The target is an adhesin from Desulfosarcina.

Target sequence: MLTVTGSAAQAVAEYFKTMEVKPVRIFLSQGCGGRQLAMALDEAKPSDAVVETGGFQFIMDRTLLDQAQSVQIDYADMGFRISSSLELAGGCRGCDTTGCCCS

Starting minibinder sequence: GRLSNSELRRALERAAEDVFGSEDDVEADFLIFKNSSDSVNFALTLRRRGRSYYFAFSIPRSRLTLREVERRIRRALRRFKRRLAQ

Predicted starting complex, target first:
């Protein structure tokens, strides 16, 4: 189940005030801290689950969403947070206090 | 702020010209937002001929420069180009 909080929907609306509105995709990113859910702009595909909230579309591959079981997009502390039931391995090998270096 | 959306769009366009030249038909979108860990998240979506590739990275605000953003974009674009060749 993909859930978008009211705070997150409002923050997305603010972002799109100066940008062309497009669906927001939730995907599994391979970053410095391991695999993490991330947001990007995209078009919906037949394989996606689509959730409409606040006039915006949020999309996620159905297979990935089934594995994650529940995904929540929230906005707090001046930033977005994506949480899920999916266990994500932490730690980036060879990285310390810098930004992502394991791409 | 210090890095406007127009500057980031320009950096993306420059990097795409460098990596793909004028012959490639690549569409790109990016999403930029703050996160709660005092850094800025960048997500890049690249599309070509029905294939999509997603790349996300974060840069701490203390190290956020246009040069660093462009470097990361170029790396993502080169990786995308290699995947297209497969």

All structures and binding outcomes here are computational predictions, and none has been measured.

The first design makes the edit K34->Q in the binder's first strand, and predicted affinity stays about the same. Lysine only grazes the target's M78, G79 and F80, and glutamine does likewise, so the positive charge seems to contribute little here. The starting sequence remains the baseline, the best design so far and the one on which each new edit is made.

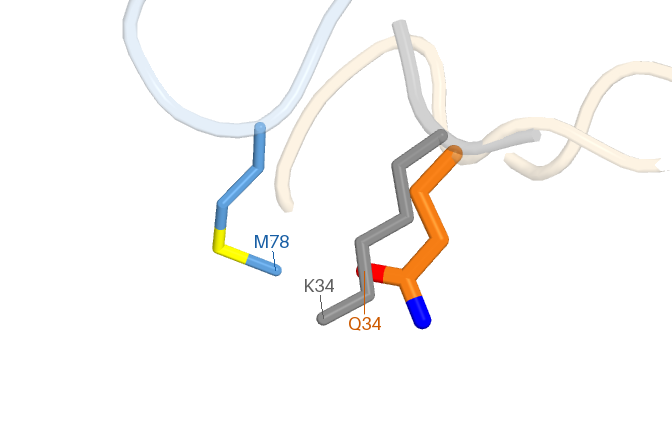
The binder's K34->Q edit beside target M78, with the old side chain in gray, the new one in orange and the target in blue. The close-ups each come from a single predicted structure, whose polar contacts are dashed; the text follows the consensus of the predictions, so the two can differ.

Pairing A56->V in the third strand with R72->V in the second helix leaves predicted binding essentially unchanged. Alanine 56 skims the target's F27, S29 and A38, while the larger valine rests against F27 and S29. Binder position 72 has no consistent contact either way. The binder shifts, its S52 gains a hydrogen bond to target D42, and its S52 and Y54 lose theirs to target K45. The gains and losses may cancel, and neither edit is kept.

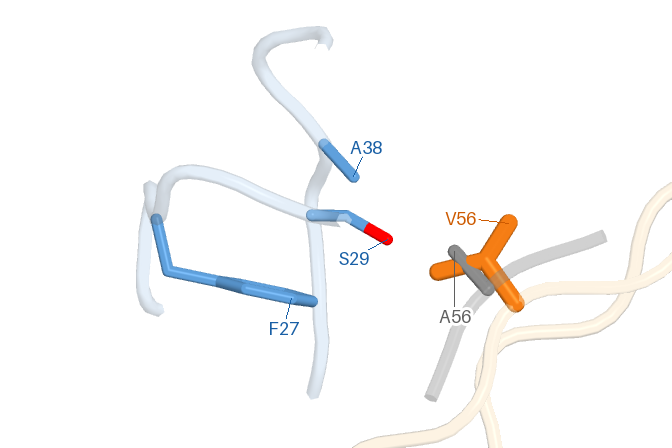
A56->V on the binder, with target residues F27, S29 and A38.

With R47->H in the second strand and R79->Y in the second helix, predicted affinity falls. In the baseline, R47 forms a salt bridge with target D42 while sitting near the like charge of target K22, and R79 only brushes target S103. The edited binder cannot be placed reliably on the target, so its contacts are unknown and neither edit can be singled out.

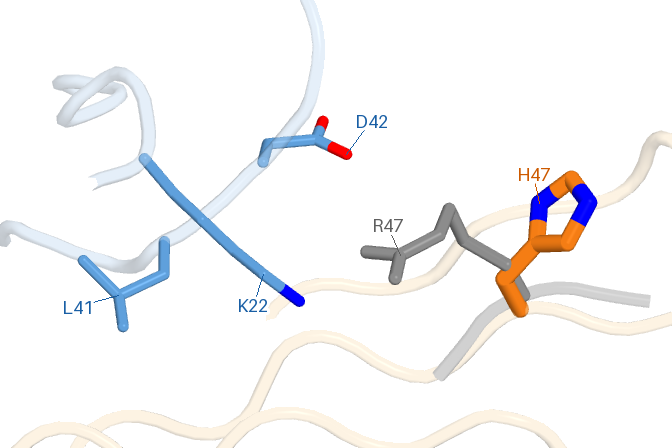
R47->H overlaid on the baseline's placement, near target K22, L41 and D42.

Reversing a charge with K34->E makes no appreciable difference to predicted affinity. Glutamate keeps faint contact with the target's M78 and G79 and no longer reaches F80. Positive, neutral and negative side chains have now fared alike at binder position 34, as one might expect of a residue so lightly engaged. The baseline keeps its lysine.

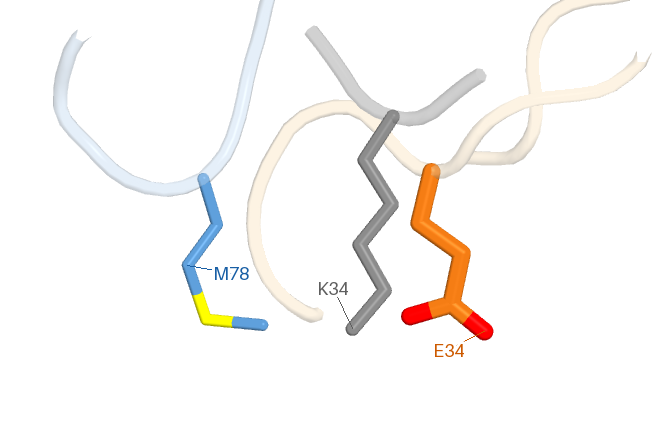
K34->E on the binder, next to target M78.

The design carrying D29->V, in the first strand, is expected to be a much weaker binder. The aspartate lies against the target's K22 and L41 and forms a salt bridge with that lysine. Valine is similar in size but has no charge to offer. Losing the salt bridge is a plausible cause, although there is no trustworthy model of the new complex to confirm it.

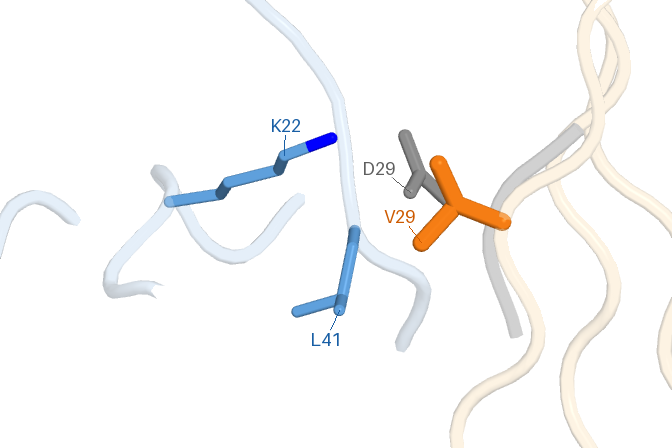
D29->V superimposed on the baseline's placement, with target K22 and L41.

Next comes Y54->P in the third strand, and predicted affinity rises. Tyrosine hydrogen bonds to the target's R25, D42 and K45 and leans on R25, F27 and D42. Proline retains only the contact with F27. The binder also loses the salt bridge from its R47 to target D42 and the hydrogen bond from its S52 to target K45.

These losses do not explain the gain. Perhaps proline's compact, nonpolar ring suits the aromatic F27, and the polar links were worth little because water competes for the same groups. This design becomes the baseline.

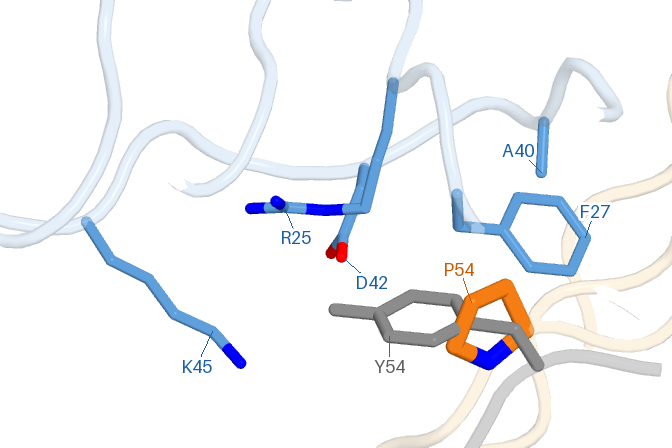
Y54->P on the binder, among target residues R25, F27, A40, D42 and K45.

Shortening a first-strand side chain with L31->V is predicted to diminish binding sharply. Leucine nestles among the target's Y15, M39, A40 and L41, a largely hydrophobic patch, whereas valine makes only glancing contact with Y15. The binder moves, and its S52 picks up a hydrogen bond to target D42. Valine is also nonpolar, so the likely problem is that it is too short to fill this space.

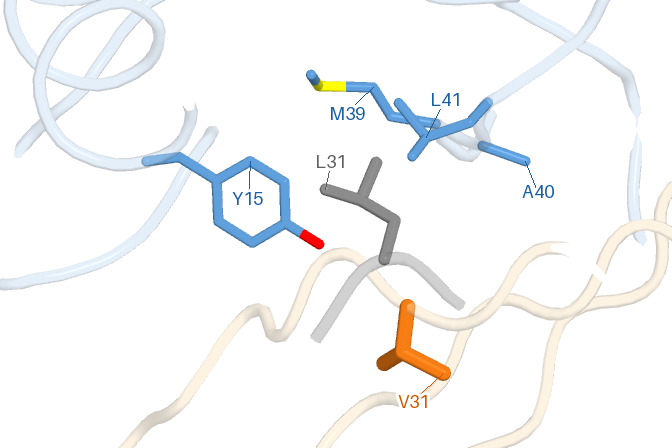
L31->V on the binder, facing target Y15, M39, A40 and L41.

When K34->Q is combined with S52->T in the third strand, predicted affinity falls steeply. Binder position 34 keeps its light touch on the target's M78, G79 and F80. Serine 52 only skirts target D42 and K45, while threonine forms a hydrogen bond to D42, so the contacts give no clear reason for the drop. Suspicion leans toward the threonine because K34->Q was harmless alone, but that was on a different baseline.

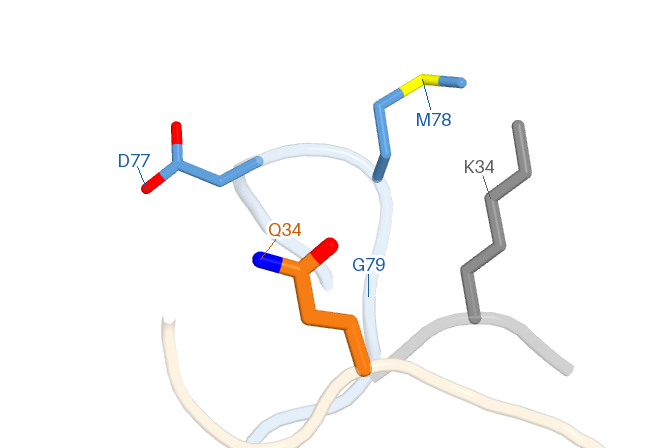
K34->Q on the binder, alongside target D77, M78 and G79.

The edit A56->Y gives what is expected to be a far weaker binder. In the current baseline, this small alanine sits directly against target F27. The tyrosine version has no dependable placement, so any explanation is tentative. Valine was tolerated here in an earlier pair of edits, which suggests that there is room for a little more bulk but perhaps not for an aromatic ring.

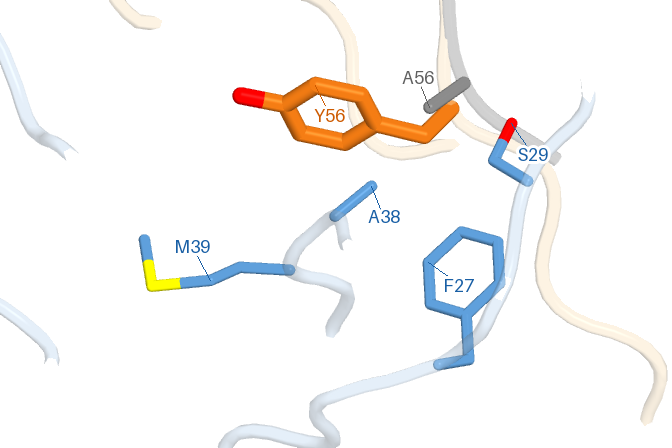
A56->Y overlaid on the baseline's placement, with target F27, S29, A38 and M39.

In the second strand, T45->V sends predicted affinity down a long way. The threonine hydrogen bonds to the backbone of target L41. Valine has almost the same shape, with a methyl group in place of the hydroxyl, and its side chain cannot make that bond. Where the edited binder would sit is uncertain, but such a close chemical comparison points to the hydroxyl as important.

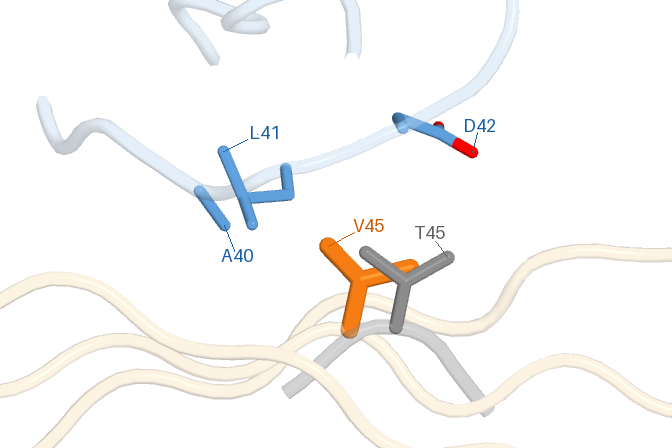
T45->V on the binder, near target A40, L41 and D42.

Two first-strand edits, I32->Y and N35->Q, are together predicted to diminish binding greatly. The backbone of I32 hydrogen bonds to target Y15, and with tyrosine in its place only a slight contact remains. At binder position 35, a faint touch on target M78 and G79 gives way to an equally faint one on F80. The lost hydrogen bond may matter, though the effects of the two edits cannot be separated.

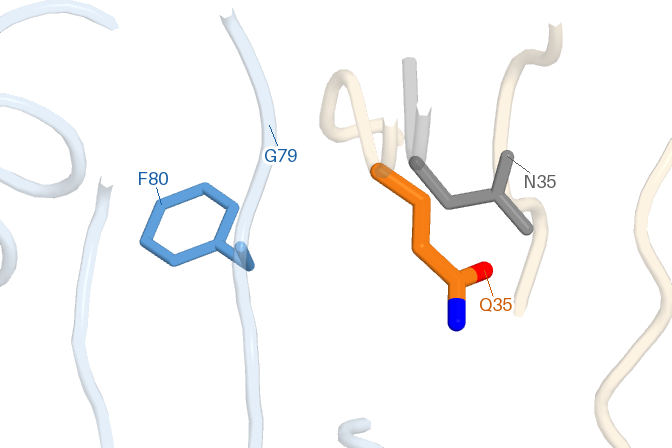
N35->Q on the binder, beside target G79 and F80.

The design with L31->M and P54->H is expected to be a weaker binder than the baseline. Methionine keeps leucine's contacts with target Y15, M39 and L41, and trades A40 for F80. Histidine stays on target F27, adds contact with R25 and D42, and hydrogen bonds to D42.

The binder also repositions. Its E27 approaches the like charge of target E43, and its F33 exchanges packing against target F80 for packing against A38 and a backbone hydrogen bond with F80. Repulsion or a poorer fit might outweigh the new contacts, and either edit could be responsible.

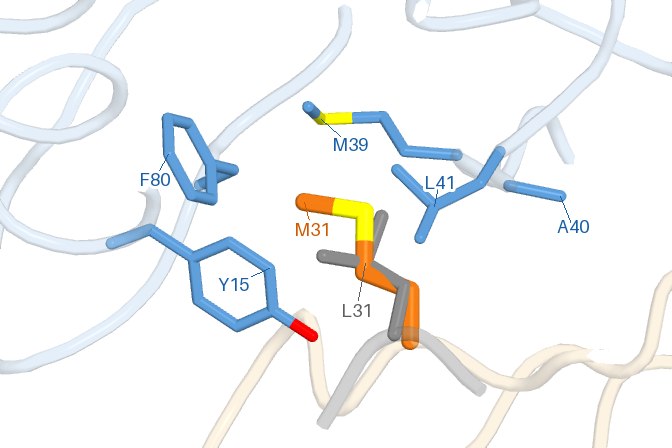
L31->M on the binder, with target Y15, M39, A40, L41 and F80.

Making L31->F and F33->Y together in the first strand is predicted to boost binding. Phenylalanine meets the same target residues as leucine, Y15, M39, A40 and L41, but offers a broader nonpolar surface. Tyrosine 33 preserves the ring's contacts with target M39 and F80 and adds a hydrogen bond to the backbone of M39.

Nearby, the binder's K34 and S36 gain backbone-to-backbone hydrogen bonds with target F80, the kind that join neighboring strands. Fuller packing and better backbone pairing could both help, and the credit belongs to the pair. Both edits join P54 in the new baseline.

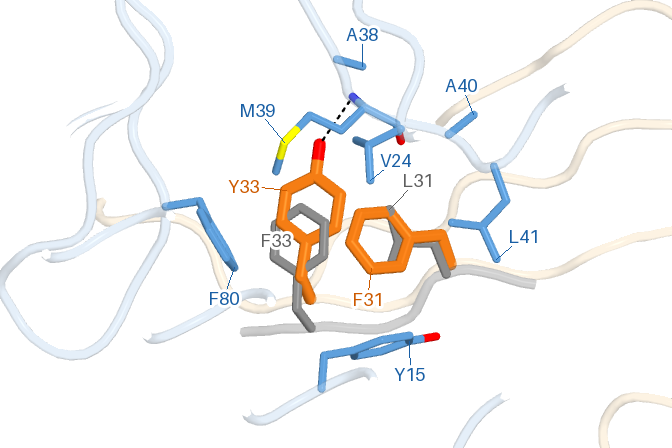
L31->F and F33->Y on the binder, among target Y15, V24, A38, M39, A40, L41 and F80.

Predicted affinity falls heavily with F31->L and T45->S. Leucine still touches the target's Y15, M39, A40 and L41, and serine still hydrogen bonds to the L41 backbone, so the contacts alone do not account for it. Leucine may fill the patch less fully, or serine, lacking threonine's methyl group, may hold its hydroxyl less steadily. This design cannot distinguish between those possibilities.

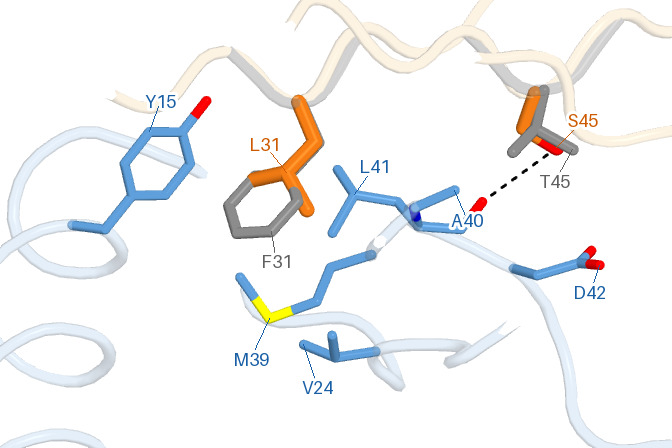
F31->L and T45->S on the binder, with target Y15, V24, M39, A40, L41 and D42.

On its own, S52->T lowers predicted affinity. Serine makes marginal contact with target D42, and threonine has no lasting contact with the target. Threonine has now appeared in poorer designs both with and without a hydrogen bond to D42, so that bond seems not to be decisive. Its extra methyl group may sit awkwardly in this strand, but the cause is unclear.

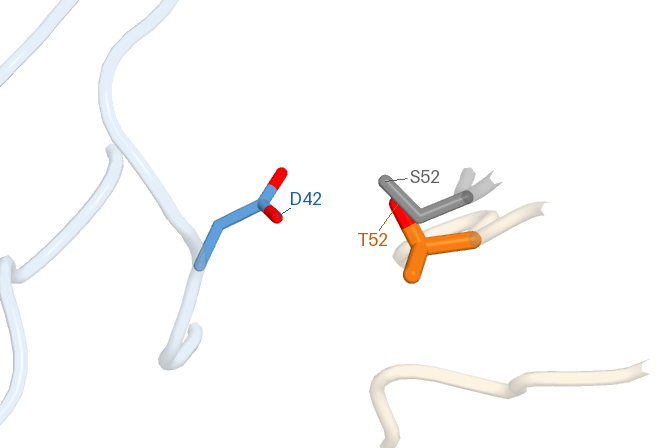
S52->T on the binder, next to target D42.

With I32->P, the design is expected to be a much weaker binder. Proline presses against target Y15, which isoleucine only grazes in this baseline, but the binder shifts. Its Y33 loses both the hydrogen bond to target M39 and the packing against F80, and its K34 loses the backbone bond with F80.

New contacts from binder K34 to target G79 and from binder S52 to target D42 apparently do not compensate. Proline restricts the backbone and lacks an amide hydrogen, so it probably distorts the strand between the binder's F31 and Y33.

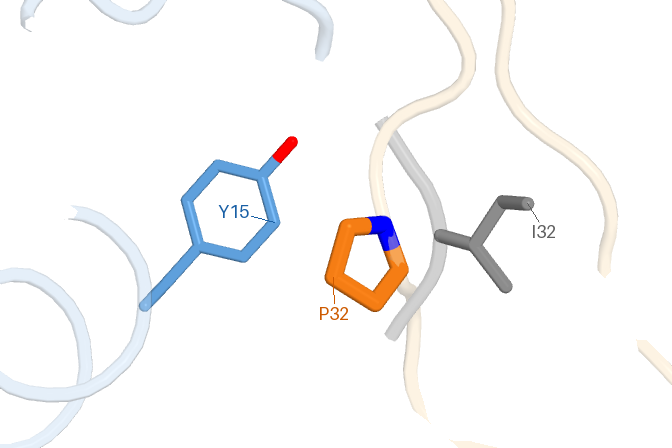
I32->P on the binder, beside target Y15.

Combining A43->T in the second strand with P54->V is predicted to diminish binding. Alanine 43 rests on target A40, while threonine also reaches F27 and M39 and hydrogen bonds to the M39 backbone. Valine, like proline, contacts target F27. However, the binder moves: its S36 loses the backbone bond with target F80, and its A56 loses both its contact with target F27 and its backbone bond to S29. Those losses may outweigh the local gains, with neither edit isolated as the cause.

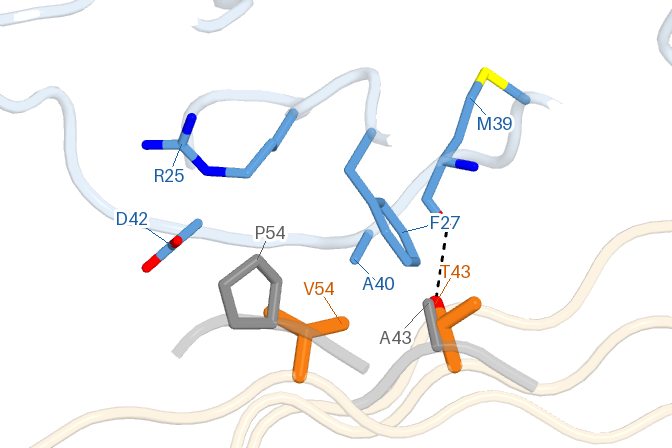
A43->T and P54->V on the binder, with target R25, F27, M39, A40 and D42.

The best design overall carries L31->F, F33->Y and Y54->P. It is expected to be a far stronger binder than the starting sequence, and its interface is predicted with moderate confidence.

Final sequence: GRLSNSELRRALERAAEDVFGSEDDVEADFFIYKNSSDSVNFALTLRRRGRSYPFAFSIPRSRLTLREVERRIRRALRRFKRRLAQ

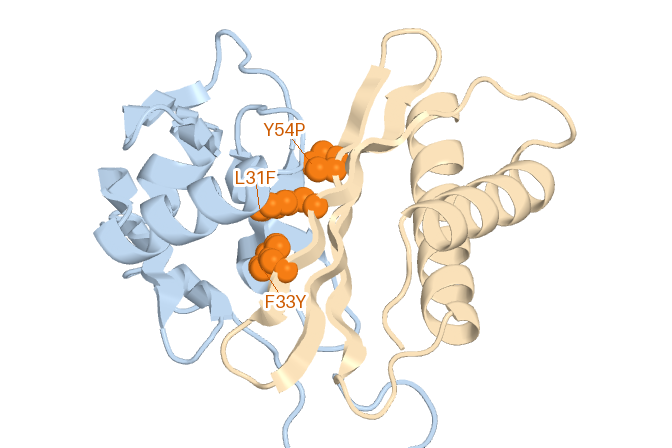
The whole final complex, with the target in pale blue, the binder in pale orange and the side chains that differ from the start as orange spheres.

For this target, the predictions favor a binder that covers the hydrophobic surface around Y15, M39, A40, L41 and F80 while hydrogen bonding to the backbone there. A phenylalanine at binder position 31 together with a tyrosine at 33 does this best among the combinations tried. Binder positions 34 and 36 pair with target F80 through their backbones, and the side chain at 34 mattered little when changed alone.

Around that center, the predictions favor an acidic residue at binder position 29, opposite target K22, and a threonine at 45, whose hydroxyl can reach the backbone of target L41. Compact residues suit the surface around target F27 and A40, with alanines at binder positions 43 and 56 and proline at 54. Serine is preferred to threonine at 52.

The edits to avoid, by these predictions, are shortening the binder's side chain at 31, removing the charge at 29 or the hydroxyl at 45, adding a large ring at 56, and putting proline at 32. Extra hydrogen bonds to target D42 are no sign of higher predicted affinity, and a new contact seems worth little if it shifts the binder away from those it already has.